Editing a minibinder against the glycine cleavage system transcriptional repressor

The starting design is a 64-residue minibinder with two helices joined by a loop. Both helices lie against the β-strands of the target, the glycine cleavage system transcriptional repressor from Pseudomonadota. Nothing here is measured: every structure and outcome is a computed prediction.

Target sequence: MENYLVVNILAENTNENIRKFSKLAKSSQCNVIDCHFKVMGQYLSAIFLFSGSWNAIAKMENMLAKLENECNIIIQKKRAEIEKLQADYMPYVIDIVGPGHANIMYDITDFIINSNLLIKKISTSTYEASQTGIKMFALHMIVHIPSNSSIATIRGEFTEFCDQFNLDTIMEPLK

Starting design: DEEEEEEKMRKIRKAFREALELLRERRRRRAENGGGGSSSEEDSDNSVEILFRLYRAVLPRLMQ

Computed backbone of the complex, before any changes:
């Protein structure tokens, strides 16, 4: 029986810590199904989806507990169930750019959720070009749109929302 | 002044629109090359960084 474990890690960004995390799958006989690693200032964050037998996952859980006790590392873990792929959705890529404002992240996500779109992934950042001195916001999103939805209606409403906030956007199918 | 700031913002938005179109074209070309294990999800992981790189390439021409 296949078992799954979601692991979230927060630690100082050092090569020593990166090596410790990389070793986890090797030492536990778990498979790494998915991994996202990000440096944010002096810290790193990583999220893993591991799979394996019940015994392999239990070994991973023990190794994680030991690692957390021996190091100044925060680890959260949860046994998980993986949902099967649904065929009734169309995946779309959304990119948004514009001048940032307070609540821009909330306004965008609130609109997407109210439009009955399922958010699968969000990445954001800001950038200030030296030539302009103006900080710009960019957001990249993967959404699932129900197959029975009117894409034209959603696109029109989304474009109107973006225009209201001086945002430029693309929305394209993910192939 | 306000008029100068509006013109600067107009150029910036134009630069970003061009960067968005380049990003769209990049995705199309990668899909045509058979996506050799490099899916649109990999581009998704780097999309914001790629977009800002494209913007940096376009912006100087439009600020002239």
């Amino acid at each position: 029986m296949e078992n799954y474990l979601v692991v979230n890690i927060l630690a100082e960004n050092t090569n020593e810590n990166i090596r410790k995390f990389s070793k986890l799958a090797k030492s536990s006989q778990c498979n790494v199904i998915d991994c996202h690693f990000k440096v944010m200032g002096q810290y790193l964050s990583a999220i893993f989806l591991f799979s394996g037998s019940w015994n392999a996952i239990a070994k991973m859980e023990n190794m994680l507990a030991k690692l957390e006790n021996e190091c100044n590392i925060i680890i959260q873990k949860k046994r998980a169930e993986i949902e099967k792929l649904q065929a009734d959705y169309m995946p779309y890529v959304i990119d948004i750019v514009g001048p940032g404002h307070a609540n821009i992240m909330y306004d965008i996500t609130d609109f997407i959720i109210n439009s009955n779109l399922l958010i699968k992934k969000i990445s954001t950042s800001t950038y200030e070009a030296s030539q302009t001195g103006i900080k710009m916001f960019a957001l990249h999103m993967i959404v699932h749109i129900p197959s029975n939805s009117s894409i034209a209606t959603i696109r029109g409403e989304f474009t109107e929302f973006c225009d209201q906030f001086n945002l430029d956007t693309i929305m394209e199918p993910l192939k | 002044d306000e008029e100068e700031e509006e013109e600067k913002m107009r150029k910036i938005r134009k630069a970003f629109r061009e960067a968005l179109e380049l990003l769209r074209e990049r995705r199309r070309r990668r899909a045509e090359n058979g996506g050799g294990g490099s899916s649109s999800e990999e581009d998704s992981d780097n999309s914001v960084e790629i977009l800002f790189r494209l913007y940096r390439a376009v912006l100087p021409r439009l600020m002239q």

On the binder's first helix, Ile12, Phe16 and Leu20 cover a nonpolar stretch that includes target Val97, Met136 and Ile170, while nearby arginines pair with target Asp95, Asp168 and Glu172. The binder's loop reaches target Lys121 and His140. Its second helix sets Val48 and Phe52 along the target strand running from Ser123 to Tyr127.

Each round edits the incumbent, meaning the best design so far, and is compared with it. Edits carry forward only when they produce a new incumbent.

1. What does V48N do in the second helix? Result: predicted binding is improved, and this becomes the incumbent. Val48 only rests against target Ser123, Ser125 and their neighbours. Asn48 stays against Ser125 and Ala138 while hydrogen bonding to Ser125 and the Ser123 backbone, and binder Ser47 gains a hydrogen bond to target Asp95. An amide probably suits this polar spot because it satisfies groups that valine cannot.

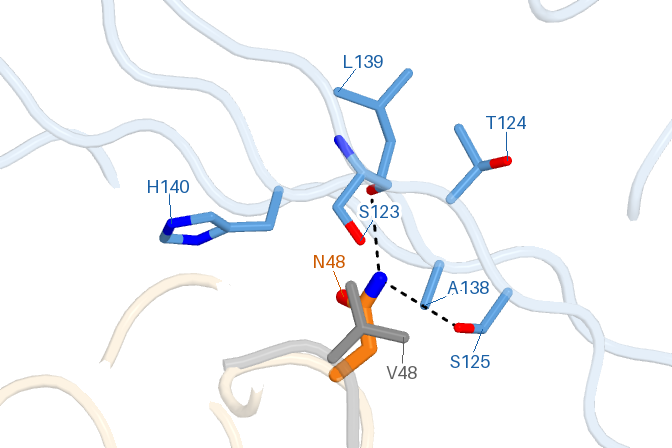
V48N near target Ser123, Ser125 and Ala138, with the old side chain gray, the new one orange and target residues blue. Each close-up shows one of several predicted models, with close polar atoms joined by dashes; the text goes by what most predictions agree on, which may be fewer bonds.

2. How does L20V fare in the first helix? Result: it ranks far worse. Leu20 nestles among target Val97, Asp168, Thr169 and Ile170, whereas the valine variant cannot be placed reliably on the target. Valine is shorter and less suited to a helix, so it may leave this central patch unfilled.

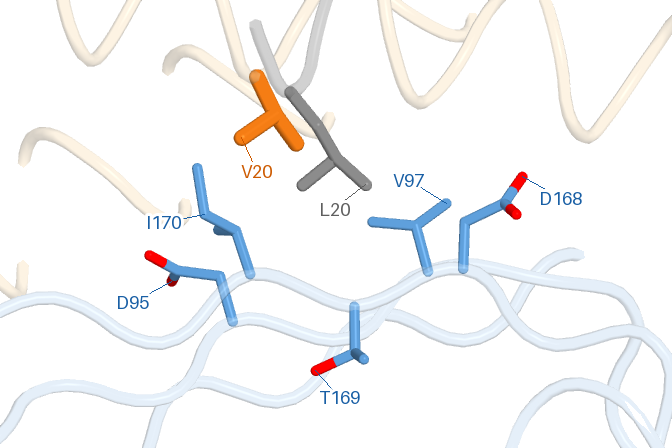
L20V beside target Val97, Asp168, Thr169 and Ile170.

3. What follows from M63Y, near the binder's end? Result: predicted binding is essentially unchanged, and the incumbent stays. Met63 only grazes target Gln131, while Tyr63 lies against Thr132. This peripheral contact seems to add little.

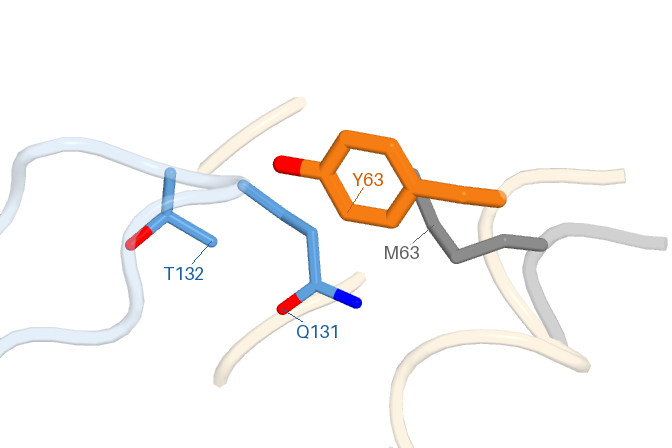
M63Y beside target Gln131 and Thr132.

4. What happens when F16Y is paired with F52L? Result: predicted affinity is lower. Tyr16 keeps the contacts with target Val97 and Met136 and adds Gly98 and Pro99. Leu52 keeps target Tyr127 but loses Ser125 and Ala138. Burying the tyrosine hydroxyl without a partner could be costly, though neither edit is tested alone.

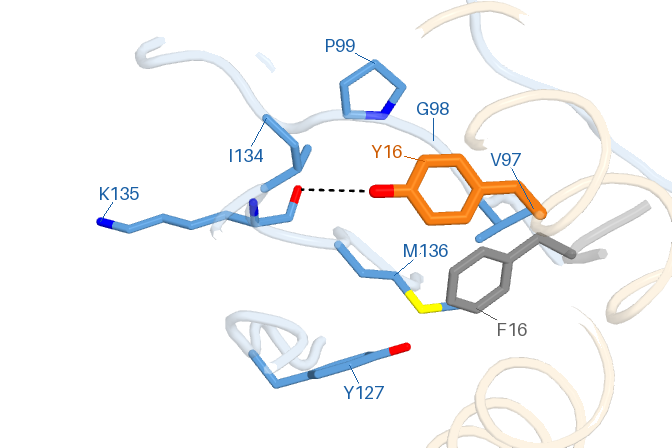
F16Y among target Val97, Gly98, Pro99 and Met136.

5. What is the effect of L20R, R27Y and S47H together? Result: they are predicted to destabilize the complex severely, and no dependable binding arrangement emerges. The edits replace the nonpolar Leu20, the Arg27 salt bridge to target Asp95, and the Ser47 hydrogen bonds to target Asp95 and His140. Any of these could contribute.

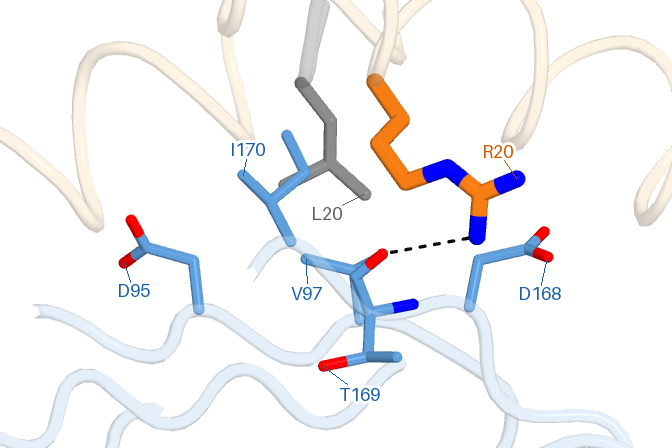
L20R near target Asp95, Val97, Asp168 and Ile170.

6. How does L20R do alongside A31Y and N48M? Result: predicted binding is greatly reduced, with the binder's position left uncertain. Ala31 scarcely reaches target Lys175, so it has little contact to lose. Likelier causes are a charge placed near target Val97 and Ile170, and a methionine that cannot reproduce the hydrogen bonds of Asn48.

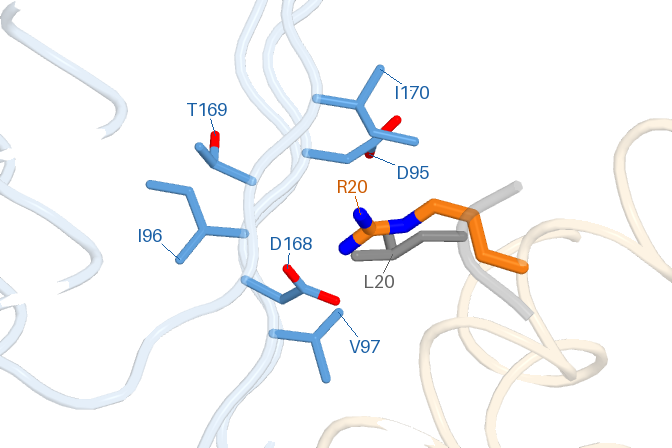
L20R with target Ile96, Val97, Thr169 and Ile170.

7. What do Y55K and L59Y do to the second helix's fit? Result: the variant ranks far worse and has no clear docking position. In the incumbent, Tyr55 leans on target Tyr127, while Leu59 makes no lasting contact. Losing the aromatic contact may matter, but the edits cannot be separated.

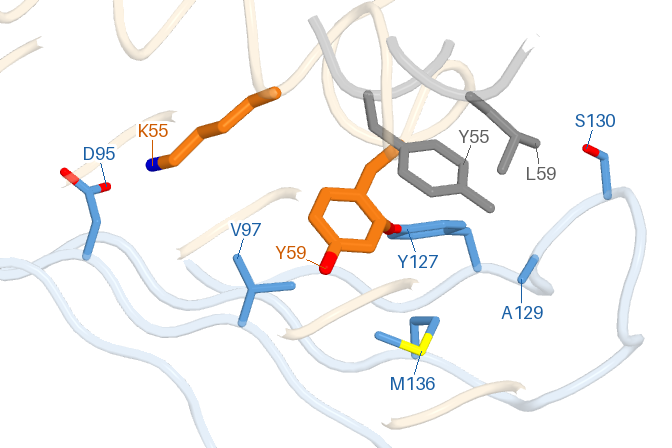
Y55K and L59Y near target Tyr127, Ala129 and Met136.

8. What comes of R28Y with M63R? Result: the pair is predicted to impair binding sharply, leaving no trustworthy interface. Arg28 only brushes target Glu172, as Met63 does Gln131. These faint contacts do not explain so large a loss.

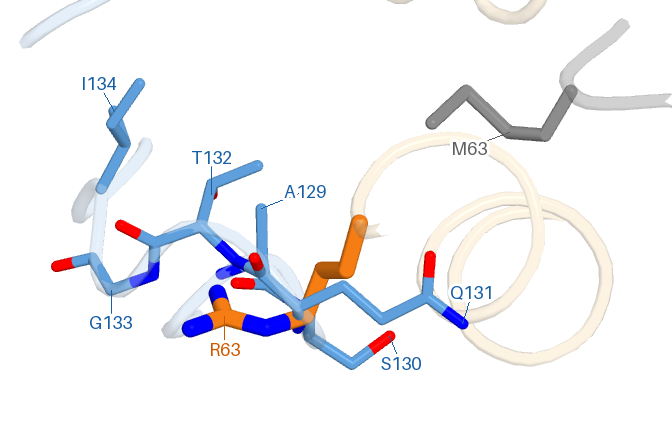
M63R, overlaid on the earlier design's pose, near target Gln131, Thr132 and Ile134.

9. How does R27F fare by itself? Result: predicted affinity is much lower, and the binder cannot be positioned with confidence. Arg27 forms a salt bridge with target Asp95, which a phenyl ring cannot do. This single edit suggests that Asp95 needs a positive partner here.

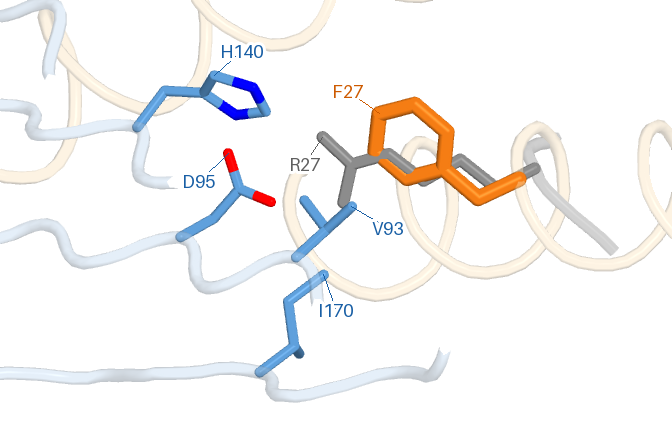
R27F, overlaid on the earlier design's pose, near target Val93, Asp95 and His140.

10. What does S47Y do at the start of the second helix? Result: predicted binding is reduced. Tyr47 still touches target His140, but the serine's hydrogen bonds to Asp95 and His140 are gone. Elsewhere, binder Ser44 gains contact with target Lys121, and binder Ile12 leaves target Ile134. A small hydroxyl side chain appears to fit this polar gap better.

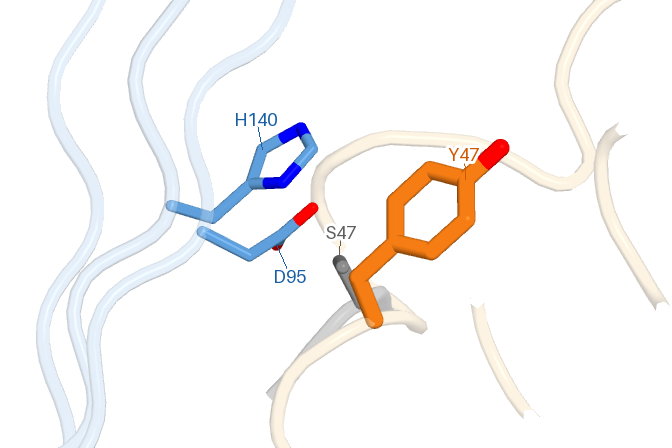
S47Y beside target Asp95 and His140.

11. What is the effect of R56P? Result: it is predicted to destabilize the complex strongly, with no settled placement. Arg56 lies against target Tyr127 from within the second helix. Proline lacks the backbone NH that a helix uses for hydrogen bonding, so it probably distorts the helix as well as removing that contact.

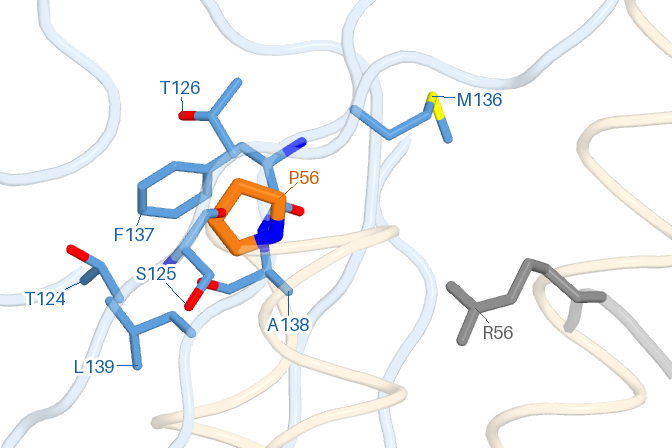
R56P, overlaid on the earlier design's pose, with target Ser125, Thr126 and Met136.

12. How do R24M and F52W perform together? Result: they rank far worse, and the bound arrangement is unresolved. Methionine cannot keep the Arg24 salt bridge to target Glu172. Tryptophan may also be too bulky where Phe52 meets target Ser125, Tyr127 and Ala138. Either or both could be responsible.

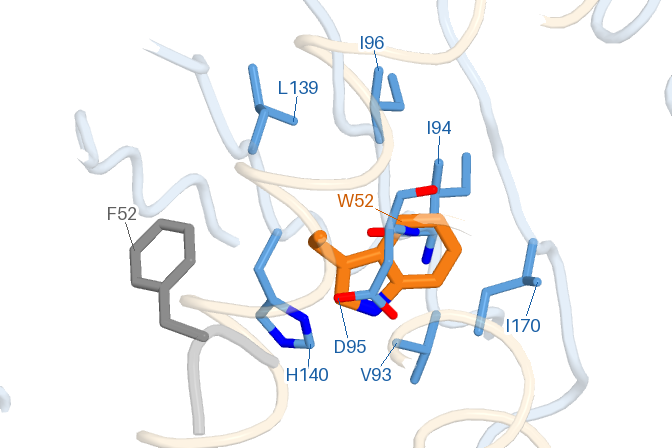
F52W, overlaid on the earlier design's pose, with target Asp95, Leu139 and His140.

13. What happens with N48V, A57P and L62V? Result: predicted binding is much reduced, with no reliable fit. Neither Ala57 nor Leu62 holds a regular contact with the target. Restoring Val48 gives up the asparagine's hydrogen bonds, but alone it would just recreate the starting design, which does dock. A helix disrupted by Pro57 is the likeliest further cause.

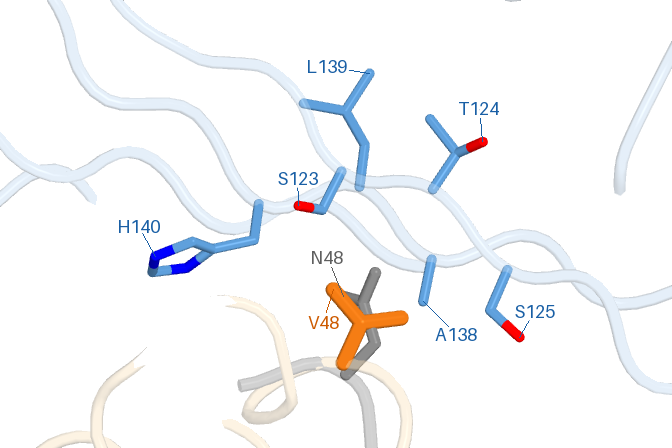
N48V near target Ser123, Ser125, Ala138 and His140.

14. What do S44D in the loop and F52I in the second helix bring? Result: they are predicted to stabilize the complex, and both join Asn48 in a new incumbent. Ser44 merely touches target His140, whereas Asp44 hydrogen bonds to it, contacts Ile142 and forms a salt bridge with Lys121. Ile52 keeps target Tyr127 and trades Ser125 and Ala138 for Met136. Binder Arg13 also gains a hydrogen bond to the target's Asn166 backbone. The new charge pair plausibly helps, though neither edit is isolated.

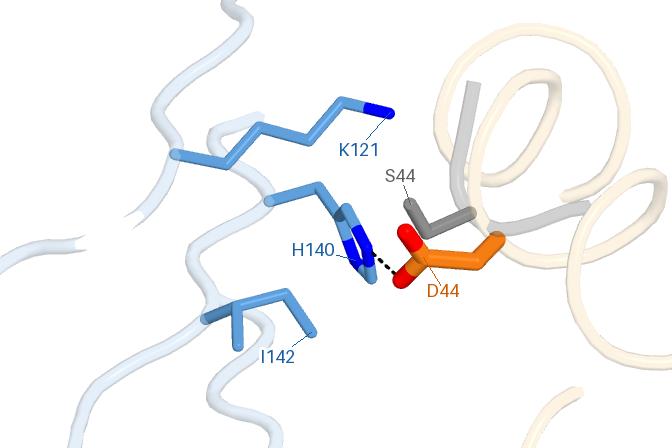
S44D beside target Lys121, His140 and Ile142.

15. How does the combination of F16N, I52L and R56M fare? Result: predicted affinity is higher, and this becomes the incumbent. Asn16 stays on target Val97, gives up Gly98, Pro99 and Met136, and hydrogen bonds to Asp168, while binder Ile12 regains target Met136. Leu52 leaves Met136 and spreads across target Ser125, Thr126, Tyr127 and Ala138. Met56 meets target Tyr127 as arginine did. Leu52 also appears in the lower-ranked round 4, so its value may depend on the accompanying edits.

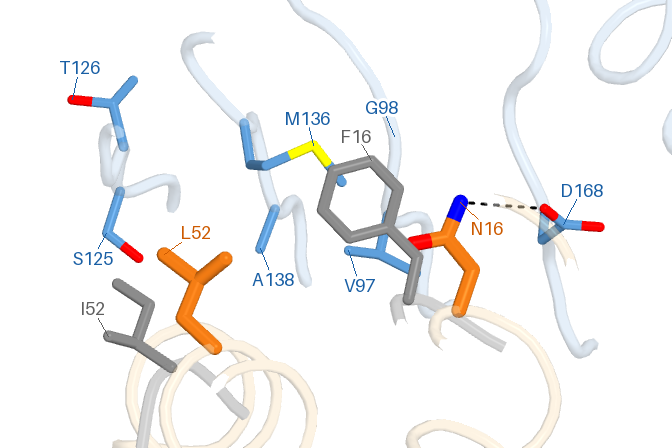
F16N and I52L with target Val97, Ser125, Ala138 and Asp168.

16. What follows from N16F and L52F, which restore the original phenylalanines? Result: the variant ranks far worse. Phe16 returns to target Gly98, Pro99 and Met136 but loses the hydrogen bond to Asp168, and Phe52 exchanges target Ser125 for Met136. A salt bridge between binder Asp43 and target Lys121 also disappears. Since Met56 remains, the comparison supports Asn16 and Leu52 as a pair, without showing which matters more.

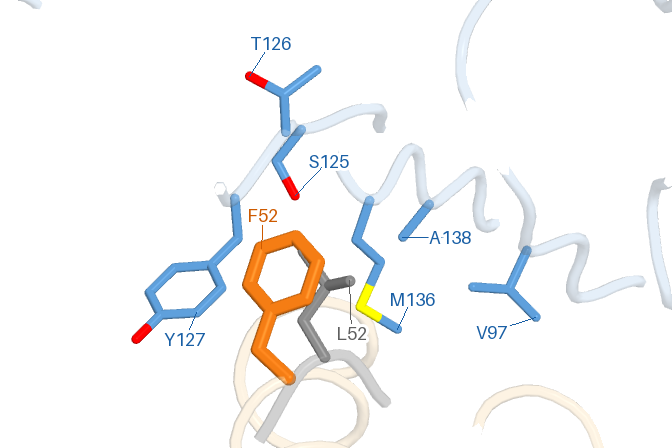
L52F among target Ser125, Thr126, Tyr127, Met136 and Ala138.

The best design is the incumbent from round 15, carrying F16N, S44D, V48N, F52L and R56M. It ranks far better than the start, and its interface is predicted with confidence.

Final design: DEEEEEEKMRKIRKANREALELLRERRRRRAENGGGGSSSEEDDDNSNEILLRLYMAVLPRLMQ

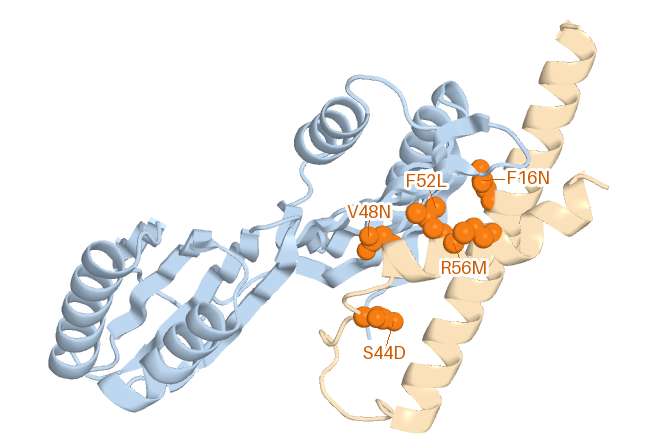
The final complex, with the target pale blue, the binder pale orange and side chains that differ from the start as orange spheres.

On the binder's first helix, the predictions favor a nonpolar core edged with positive charge. Leu20 covers target Val97 and Ile170, and Ile12 covers target Met136. Binder Arg13 and Arg17 pair with target Asp168, Arg24 with Glu172, and Arg27 with Asp95.

They also favor compact polar side chains where the target offers hydrogen bonds: Asn48 at target Ser125 and the nearby backbone, Ser47 beside target His140, and Asn16 at target Asp168, this last in company with Leu52. Binder Leu52 and Met56 supply nonpolar contact with target Tyr127. An acidic loop appears to suit target Lys121 and His140, although in the final model Asp43 and Asp45 make the loop's salt bridges in place of Asp44.

The predictions disfavor shortening Leu20, putting an aromatic ring at binder position 27 or 47, and placing proline in the second helix. On the less certain evidence of combined edits, they also argue against arginine at position 20, losing Arg24 or Tyr55, and aromatic rings at both 16 and 52.